# Substitutions in a minibinder against a Thioclava DUF6455 protein

The target is a DUF6455 domain-containing protein from Thioclava, or possibly one domain of it.

Target sequence: MCAAKNLNRHAAMMNRMAQLMGADLSAEMAQGRLSGEGWKDALIRCTECTDPEACVVWLSERDPAQAPAEAPPSYCENRLMMSRLREAARARTEGVE

Starting binder: MEEELIERIDELFERVIEAIESGDDGMYELADELAEAIKELIKKVLGNDALAEFFTNIIEHVKKNRDPEIAVKGLREMQKLIRDLIELAKR

Predicted complex (target, then binder):
Amino acid sequence: MCAAKNLNRHAAMMNRMAQLMGADLSAEMAQGRLSGEGWKDALIRCTECTDPEACVVWLSERDPAQAPAEAPPSYCENRLMMSRLREAARARTEGVE
Amino acid sequence: MEEELIERIDELFERVIEAIESGDDGMYELADELAEAIKELIKKVLGNDALAEFFTNIIEHVKKNRDPEIAVKGLREMQKLIRDLIELAKR
């Protein structure tokens, strides 16, 4: 596998996807909610994506500063992780009263 | 060449963790040194500004973390991940 060429692109895509779910992956790891192994596994899954060009377009159409996306794209290999991040972000918003 | 930087980074991780566990305010300066060393390594070996930023942001969150046990756990996860990524990139 030519991992070095894919690591740069997919790390950026993965971080942006998480931002659109309302999450900060750096914060998740610093707070103990995301292991290094979990992040590495997620990156590997992202490099195995069959639709990276569709993902790039999907990401480009959205601005995390305006509103989180409701869900990750259905083809995302990390859709379970991203959905968990989205639900956690929702819980934080609802917990702030 | 990168091996020397990796060894320095491991030493800085230990120094930062020790400072956190002892409540030593020297932790902030050590964390800044660690962040710079990590940035240098990631840019040199992976050529990846986004990944370098990811790691330096972890350190910024750790500096603000009020629970030493959680901060240390985050640093240990980060340390392991950096070594795994360097290994993956050597292919």
């Amino acid at each position: 596998m030519c991992a070095a060429k894919n690591l740069n692109r997919h790390a950026a895509m993965m971080n942006r996807m998480a931002q659109l779910m309302g999450a900060d992956l750096s914060a998740e790891m610093a707070q103990g909610r995301l292991s290094g192994e979990g992040w590495k596994d997620a990156l590997i899954r992202c490099t195995e994506c069959t639709d990276p060009e569709a993902c790039v377009v999907w990401l480009s159409e959205r601005d995390p500063a305006q509103a989180p996306a409701e869900a990750p794209p259905s083809y995302c290999e990390n859709r379970l992780m991203m959905s968990r991040l989205r639900e956690a972000a929702r819980a934080r918003t609802e917990g702030v009263e | 060449m990168e091996e020397e930087l990796i060894e320095r980074i491991d030493e800085l991780f230990e120094r930062v963790i020790e400072a956190i566990e002892s409540g030593d305010d020297g932790m902030y300066e050590l964390a800044d040194e660690l962040a710079e060393a990590i940035k240098e390594l990631i840019k040199k070996v992976l050529g990846n500004d986004a990944l370098a930023e990811f790691f330096t942001n972890i350190i910024e969150h750790v500096k603000k973390n009020r629970d030493p046990e959680i901060a240390v756990k985050g640093l240990r996860e980060m340390q392991k991940l950096i070594r795994d990524l360097i290994e993956l990139a050597k292919r």

All structures and binding outcomes here come from computation, not from experiment.

## Trial 1: F54V, E77S, D84E

Binder Phe54, in helix 3, rests against target Leu25, Ser26, Met29 and Trp39. In helix 4, Glu77 contacts target Met29, Ser35 and Gly36, while Asp84 forms a salt bridge with target Lys40.

Predicted binding is far weaker, so the starting design stays. Val54 keeps only a backbone hydrogen bond to Ser26, Ser77 just grazes Gly36, and Glu84 preserves the salt bridge. Losing the ring's hydrophobic packing is a likely cause, though the shortened residue 77 may contribute.

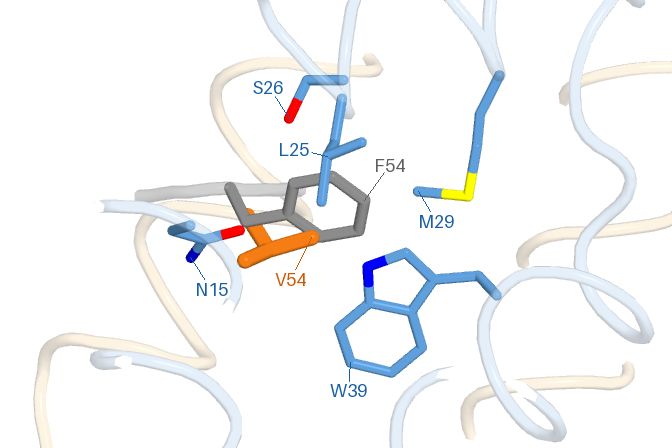
F54V beside target Leu25, Ser26, Met29 and Trp39, with the old side chain gray, the new one orange and target residues blue. Each close-up shows one of several predicted models, with close polar atoms joined by dashes; some don't hold up in repeat predictions, and the text doesn't count them.

## Trial 2: F54G, I58F, V62A

All three lie along binder helix 3. Phe54 covers the target patch around Met29 and Trp39, Ile58 meets target Ser26, Met29 and Ala30, and Val62 brushes Ala30.

This combination ranks worse and is dropped. Gly54 has no side chain to pack, Phe58 reaches only Met29 and Ala30, and Ala62 remains marginal. A ring one helical turn away apparently cannot replace the one at 54.

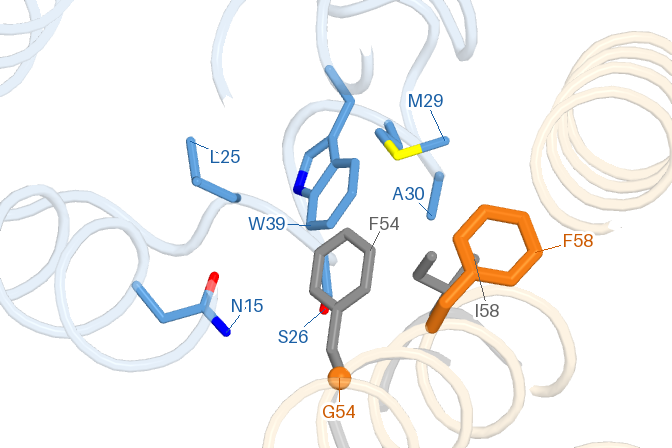
F54G and I58F with target Leu25, Ser26, Met29, Ala30 and Trp39.

## Trial 3: K80M, L81F, A89V

In binder helix 4, Lys80 sits near the like-charged target Lys40. Leu81 lies against target Met29, Gly36, Trp39 and Lys40, and Ala89 skims target Ala4 and Leu7.

The set is predicted to be deleterious and is discarded. Met80 has no stable contact, Phe81 retains only Gly36 and Trp39, and Val89 hardly reaches Leu7. Binder Leu85 also leaves Trp39, suggesting that the bulkier ring disturbs how this helix seats.

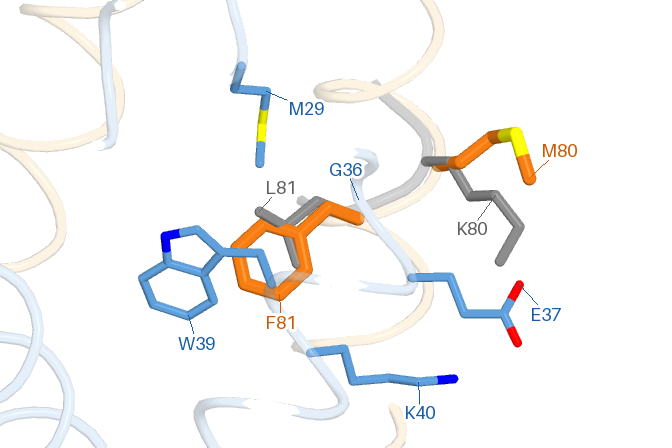
L81F and K80M near target Met29, Gly36, Glu37, Trp39 and Lys40.

## Trial 4: N48S, D49L, G74V

Binder loop residue Asn48 hydrogen-bonds to target Asn8, while Asp49 has no steady partner. Gly74, in helix 4, makes only glancing contact with target Met29 and Ala30.

The result ranks better and becomes the best design so far. Ser48 keeps the hydrogen bond, Leu49 brushes Asn8, and binder Ala50 now meets target Ala12. Val74 packs against Met29 and Ala30, plausibly filling a nonpolar gap, although its share of the gain is not isolated.

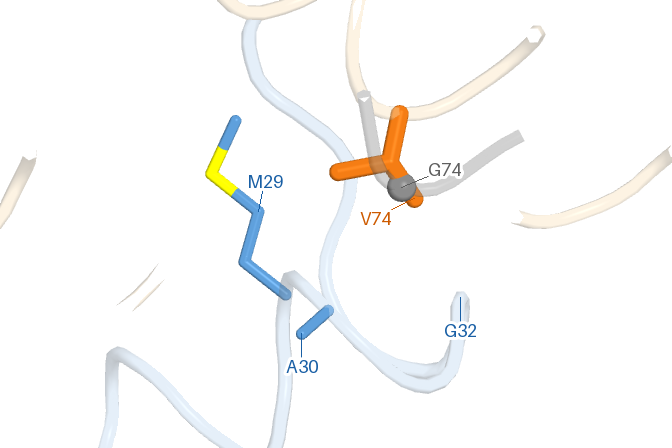
G74V next to target Met29, Ala30 and Gly32.

## Trial 5: N65Q

Asn65, in a binder loop, hydrogen-bonds to the backbone of target Ala30.

The substitution is predicted to be neutral and is not kept. The longer Gln65 loses that bond and only skims Ala30 and Gln31, so the bond probably adds little.

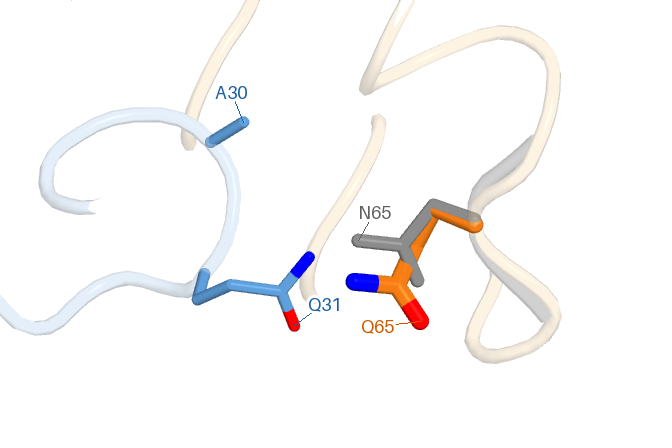
N65Q alongside target Ala30 and Gln31.

## Trial 6: S48K, L81E, L88I

Binder Ser48 hydrogen-bonds to target Asn8, Leu81 contacts target Met29, Trp39 and Lys40, and Leu88 lightly touches target Leu7.

The variant is inferior by the score and is set aside. Lys48 loses the hydrogen bond, and Ile88 stays peripheral. Glu81 gains a salt bridge to Lys40 but gives up Met29 and Trp39, while binder Lys80 loses its bridge to target Glu37. A charge beside this hydrophobic patch may cost more than the new ion pair returns.

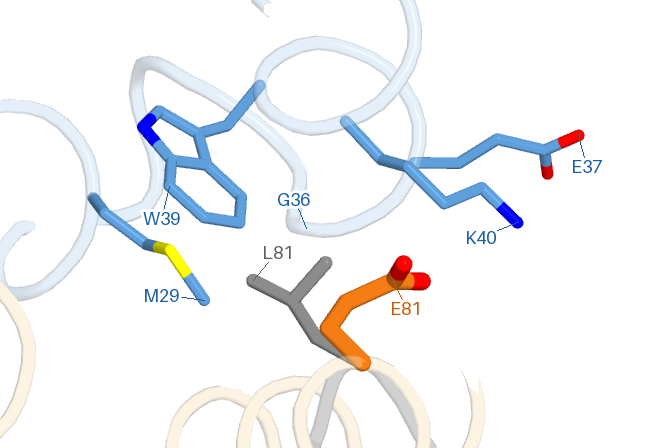
L81E among target Met29, Gly36, Glu37, Trp39 and Lys40.

## Trial 7: I58M

Binder Ile58 lies across target Ser26, Met29 and Ala30.

The ranking is essentially unchanged, and isoleucine stays. Met58 keeps Ser26 and Met29 but not Ala30. Binder His61 gains a hydrogen bond to Ser26 as Phe54 loses one, so these small shifts may offset each other.

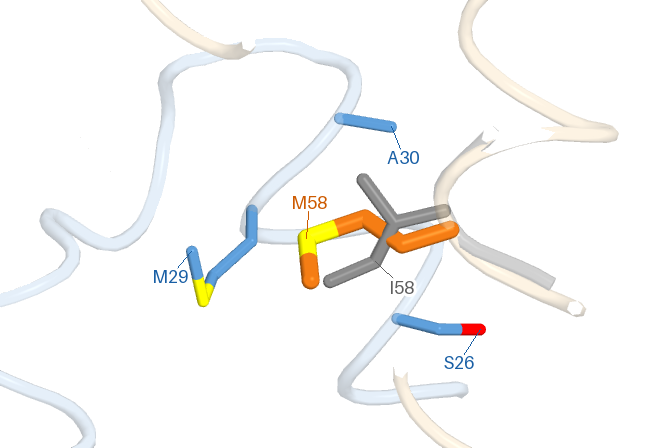
I58M facing target Ser26, Met29 and Ala30.

## Trial 8: E77Q

Binder Glu77 leans on target Ser35 and hydrogen-bonds to the backbone of Gly36.

Predicted binding is about the same, so the substitution is not adopted. Gln77, similar in shape but uncharged, makes both contacts, which suggests the charge is unnecessary.

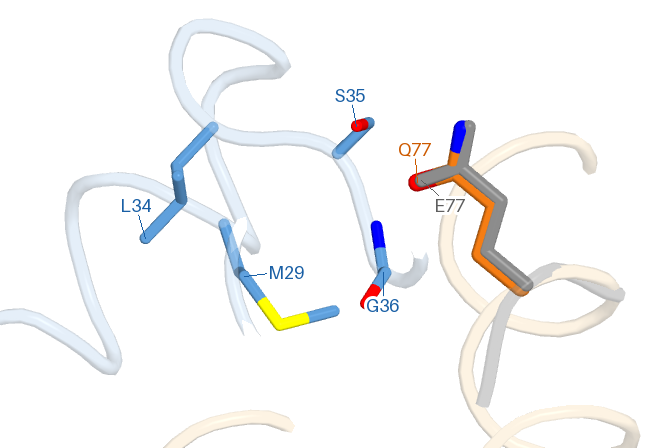
E77Q by target Met29, Leu34, Ser35 and Gly36.

## Trial 9: M78Y, L88F, R91A

Binder Met78 and Leu88, in helix 4, graze target Met29 and Leu7 respectively. The terminal Arg91 grazes target Met1.

The design ranks far worse and is dropped. Phe88 packs against Leu7, but Tyr78 and Ala91 have no lasting contact, and binder Phe54 loses its backbone bond to target Ser26. These changes hardly explain so large a fall; the new rings may disturb the binder's own packing.

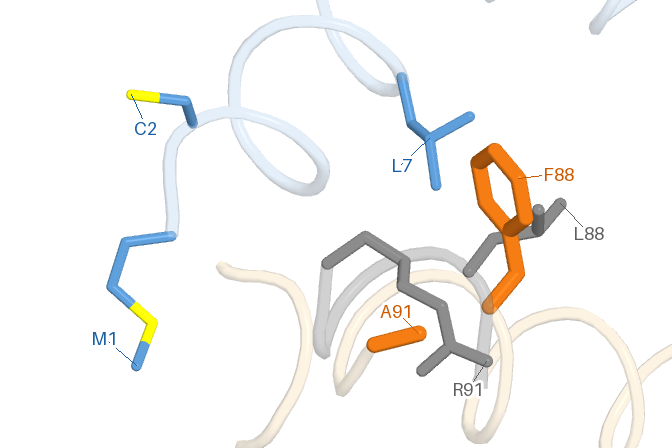
L88F and R91A near target Met1, Cys2 and Leu7.

## Trial 10: V62I

Val62, in binder helix 3, has no steady contact with the target at this stage.

The substitution is predicted to be beneficial and joins the best design so far. Ile62 just reaches target Ala30. Farther away, the backbones of binder Leu49 and Ala50 hydrogen-bond to target Asn8, and Ala50 meets target Ala11. The extra methylene may help seat the whole helix, since its direct contact is slight.

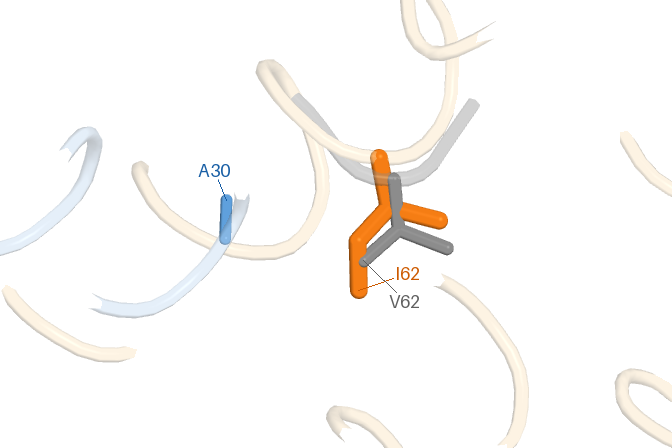
V62I opposite target Ala30.

## Trial 11: E77Q

With Ile62 in place, binder Glu77 still contacts target Ser35 and the Gly36 backbone.

The predicted effect is again neutral, and glutamate remains. Gln77 reproduces both interactions, so the amide seems an adequate stand-in in this background too.

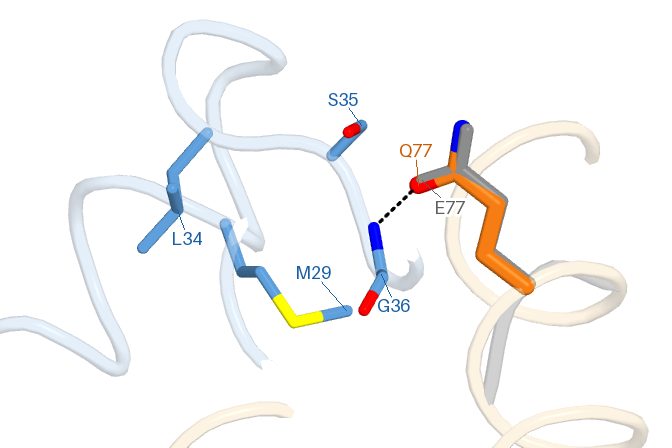
E77Q with target Met29, Leu34, Ser35 and Gly36.

## Trial 12: E77D, L81I, R91N

Binder Glu77 engages target Ser35 and Gly36, Leu81 rests on target Met29, Trp39 and Lys40, and Arg91 brushes target Met1 and Ala3.

The variant ranks about level and is not retained. Asp77 loses Ser35 but still bonds to Gly36, and Asn91 loses contact. Ile81 trades Lys40 for Gly36 while holding Met29 and Trp39, so an aliphatic residue of leucine's size appears sufficient here.

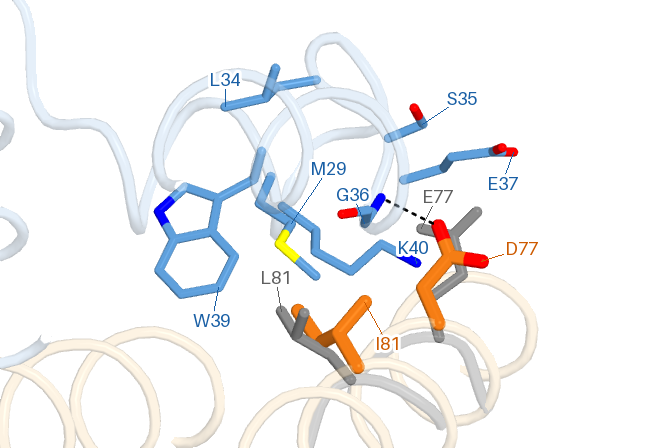
L81I and E77D around target Met29, Ser35, Gly36, Trp39 and Lys40.

## Trial 13: L46V, H61Y, R91Q

Binder Leu46, in helix 2, skims target Ala4, and Arg91 skims target Met1 and Ala3. His61, in helix 3, hydrogen-bonds to target Asp24 and covers Ser26, Ala27 and Ala30.

Predicted binding hardly moves, leaving the best design so far unchanged. Val46 contacts target Leu7, and Gln91 has no stable partner. Tyr61 preserves histidine's contacts, probably because it also combines a flat ring with a hydrogen-bond donor.

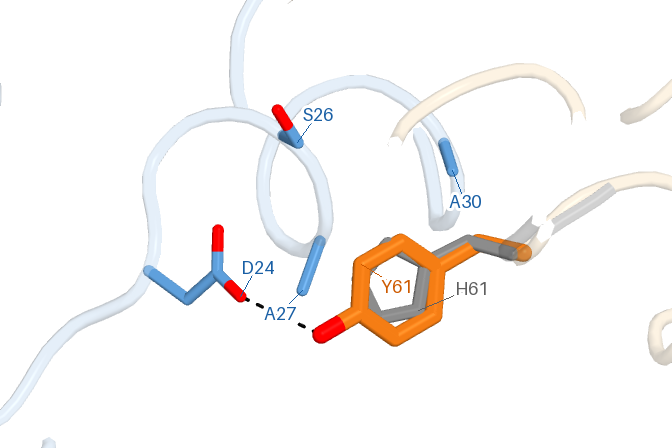
H61Y over target Asp24, Ser26, Ala27 and Ala30.

## Trial 14: L46V, E77Q, A89H

Binder Leu46 grazes target Ala4, Ala89 sits against that same residue, and Glu77 contacts target Ser35 and Gly36.

Together these are predicted to be neutral, and none is kept. Val46 and His89 only brush target Leu7, while Gln77 behaves as before. Contact with Ala4 looks dispensable.

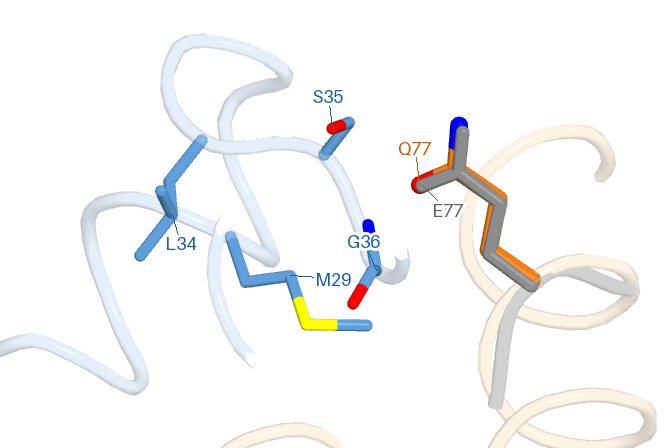
E77Q adjacent to target Met29, Leu34, Ser35 and Gly36.

## Trial 15: I58L, I70L, A89W

Binder Ile58 contacts target Ser26, Met29 and Ala30. In helix 4, Ile70 meets target Gln31 and Ala89 meets target Ala4.

This set ranks worse and is discarded. Each new side chain keeps its predecessor's partners, but binder Leu81 loses Met29, and Phe54 loses its bond to Ser26 as His61 gains one. The contacts do not identify a clear cause.

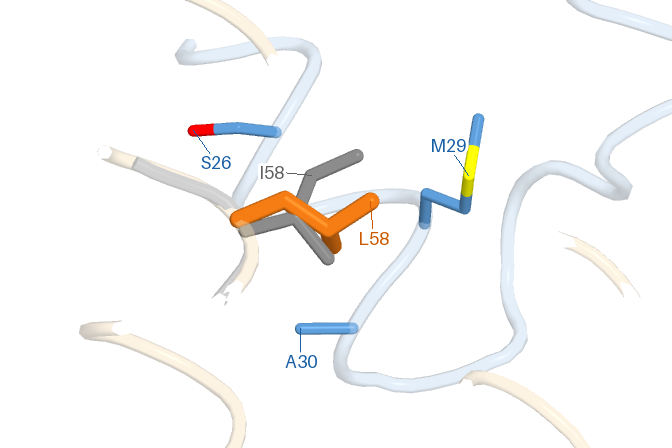
I58L against target Ser26, Met29 and Ala30.

## Trial 16: H61V

Binder His61 hydrogen-bonds to target Asp24 and lies over Ser26, Ala27 and Ala30.

Predicted binding is weaker, so histidine stays. Val61 retains only Ala30. Given that tyrosine was tolerated in trial 13, this position probably needs the reach and hydrogen bonding that a short aliphatic side chain lacks.

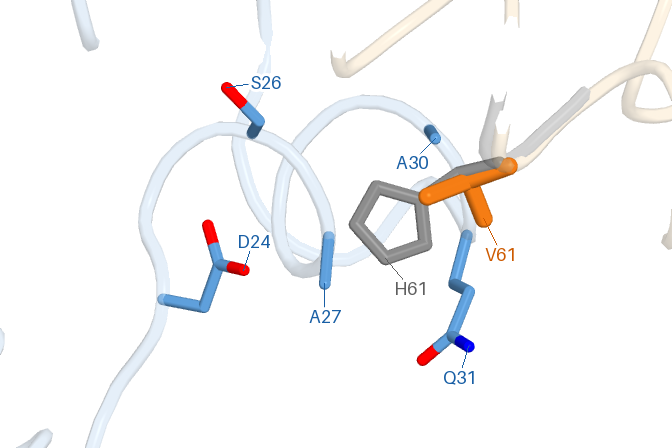
H61V near target Asp24, Ser26, Ala27, Ala30 and Gln31.

## Trial 17: L51I, I58T, E77Q

Binder Leu51, early in helix 3, contacts target Ala11 and Trp39. Ile58 rests on target Ser26, Met29 and Ala30, and Glu77 engages target Ser35 and Gly36.

The combination is superior by the score and becomes the best design so far. Ile51 adds target Leu7, while Thr58 keeps its packing and adds a hydrogen bond to Ser26. Binder Ile62 and Met78 settle onto Ala30 and Met29 respectively, though Leu81 leaves Met29. Gln77 keeps its partners and was neutral alone, so the gain likely comes from position 51, 58 or both.

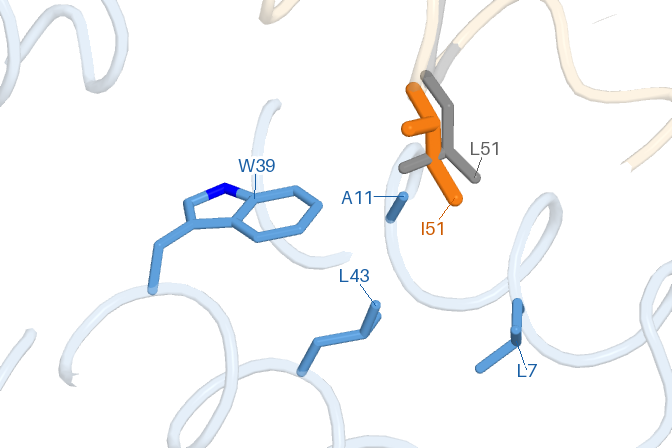
L51I beside target Leu7, Ala11, Trp39 and Leu43.

## Trial 18: I51F, F54L, R91Q

Binder Ile51 contacts target Leu7, Ala11 and Trp39. Phe54 spans target Leu25, Ser26, Met29 and Trp39, and Arg91 grazes target Met1.

The substitutions are predicted to be deleterious and are not carried forward. Phe51 adds target Asn8 and Leu43, but binder Leu49 and Ala50 lose their backbone bonds to Asn8. Leu54 no longer packs against Leu25 or Ser26, and Gln91 stays marginal. Crowding at 51 and reduced coverage at 54 are both plausible causes.

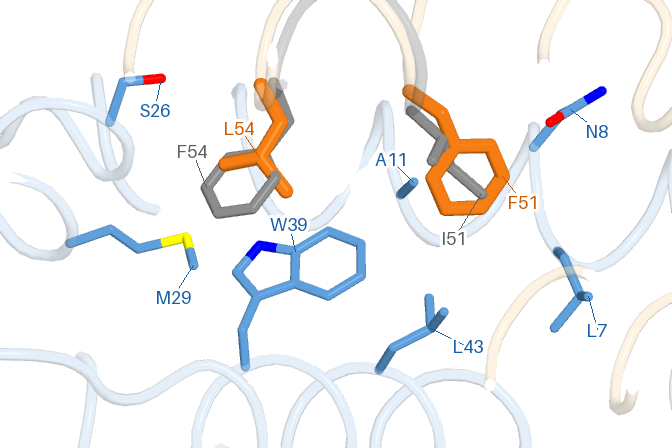
I51F and F54L with target Leu7, Asn8, Ala11, Ser26, Met29, Trp39 and Leu43.

## The final design and what the target favors

The best design overall comes from trial 17 and carries N48S, D49L, L51I, I58T, V62I, G74V and E77Q. It ranks far better than the start, and its interface is predicted with confidence.

Final binder: MEEELIERIDELFERVIEAIESGDDGMYELADELAEAIKELIKKVLGSLAIAEFFTNTIEHIKKNRDPEIAVKVLRQMQKLIRDLIELAKR

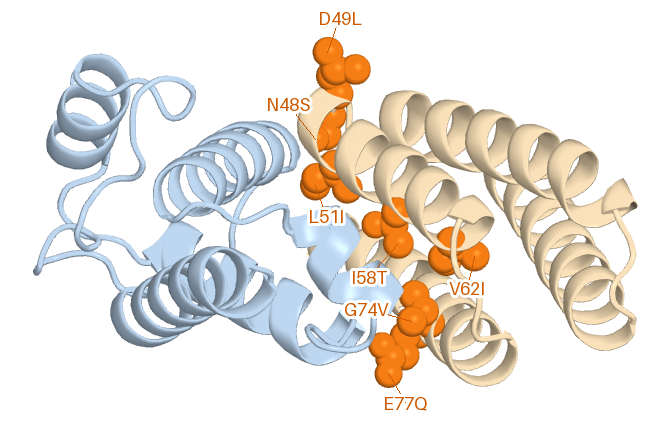
The final complex, with the target pale blue, the binder pale orange and side chains that differ from the start as orange spheres.

The predictions favor hydrophobic coverage of target Met29 and Trp39. That means phenylalanine at binder position 54, medium aliphatic residues at 51, 81 and 85, and valine at 74. Isoleucine at 62, beside target Ala30, is the only substitution shown to help on its own.

Around this core, the modelled interface favors matched polar groups. On the binder, these are Ser48 and the backbone at 49 and 50 for target Asn8, Thr58 for target Ser26, and histidine or tyrosine at 61 for target Asp24. Binder position 77 accepts glutamine, glutamate or aspartate against the target Gly36 backbone, while binder Lys80 and Asp84 pair with target Glu37 and Lys40.

The predictions argue against shrinking binder position 54, putting valine at 61, placing a charge at 81, or adding rings at 51, 58, 78, 81 or 88. Except for H61V, those warnings come from combined substitutions, so the blame on any one remains an inference.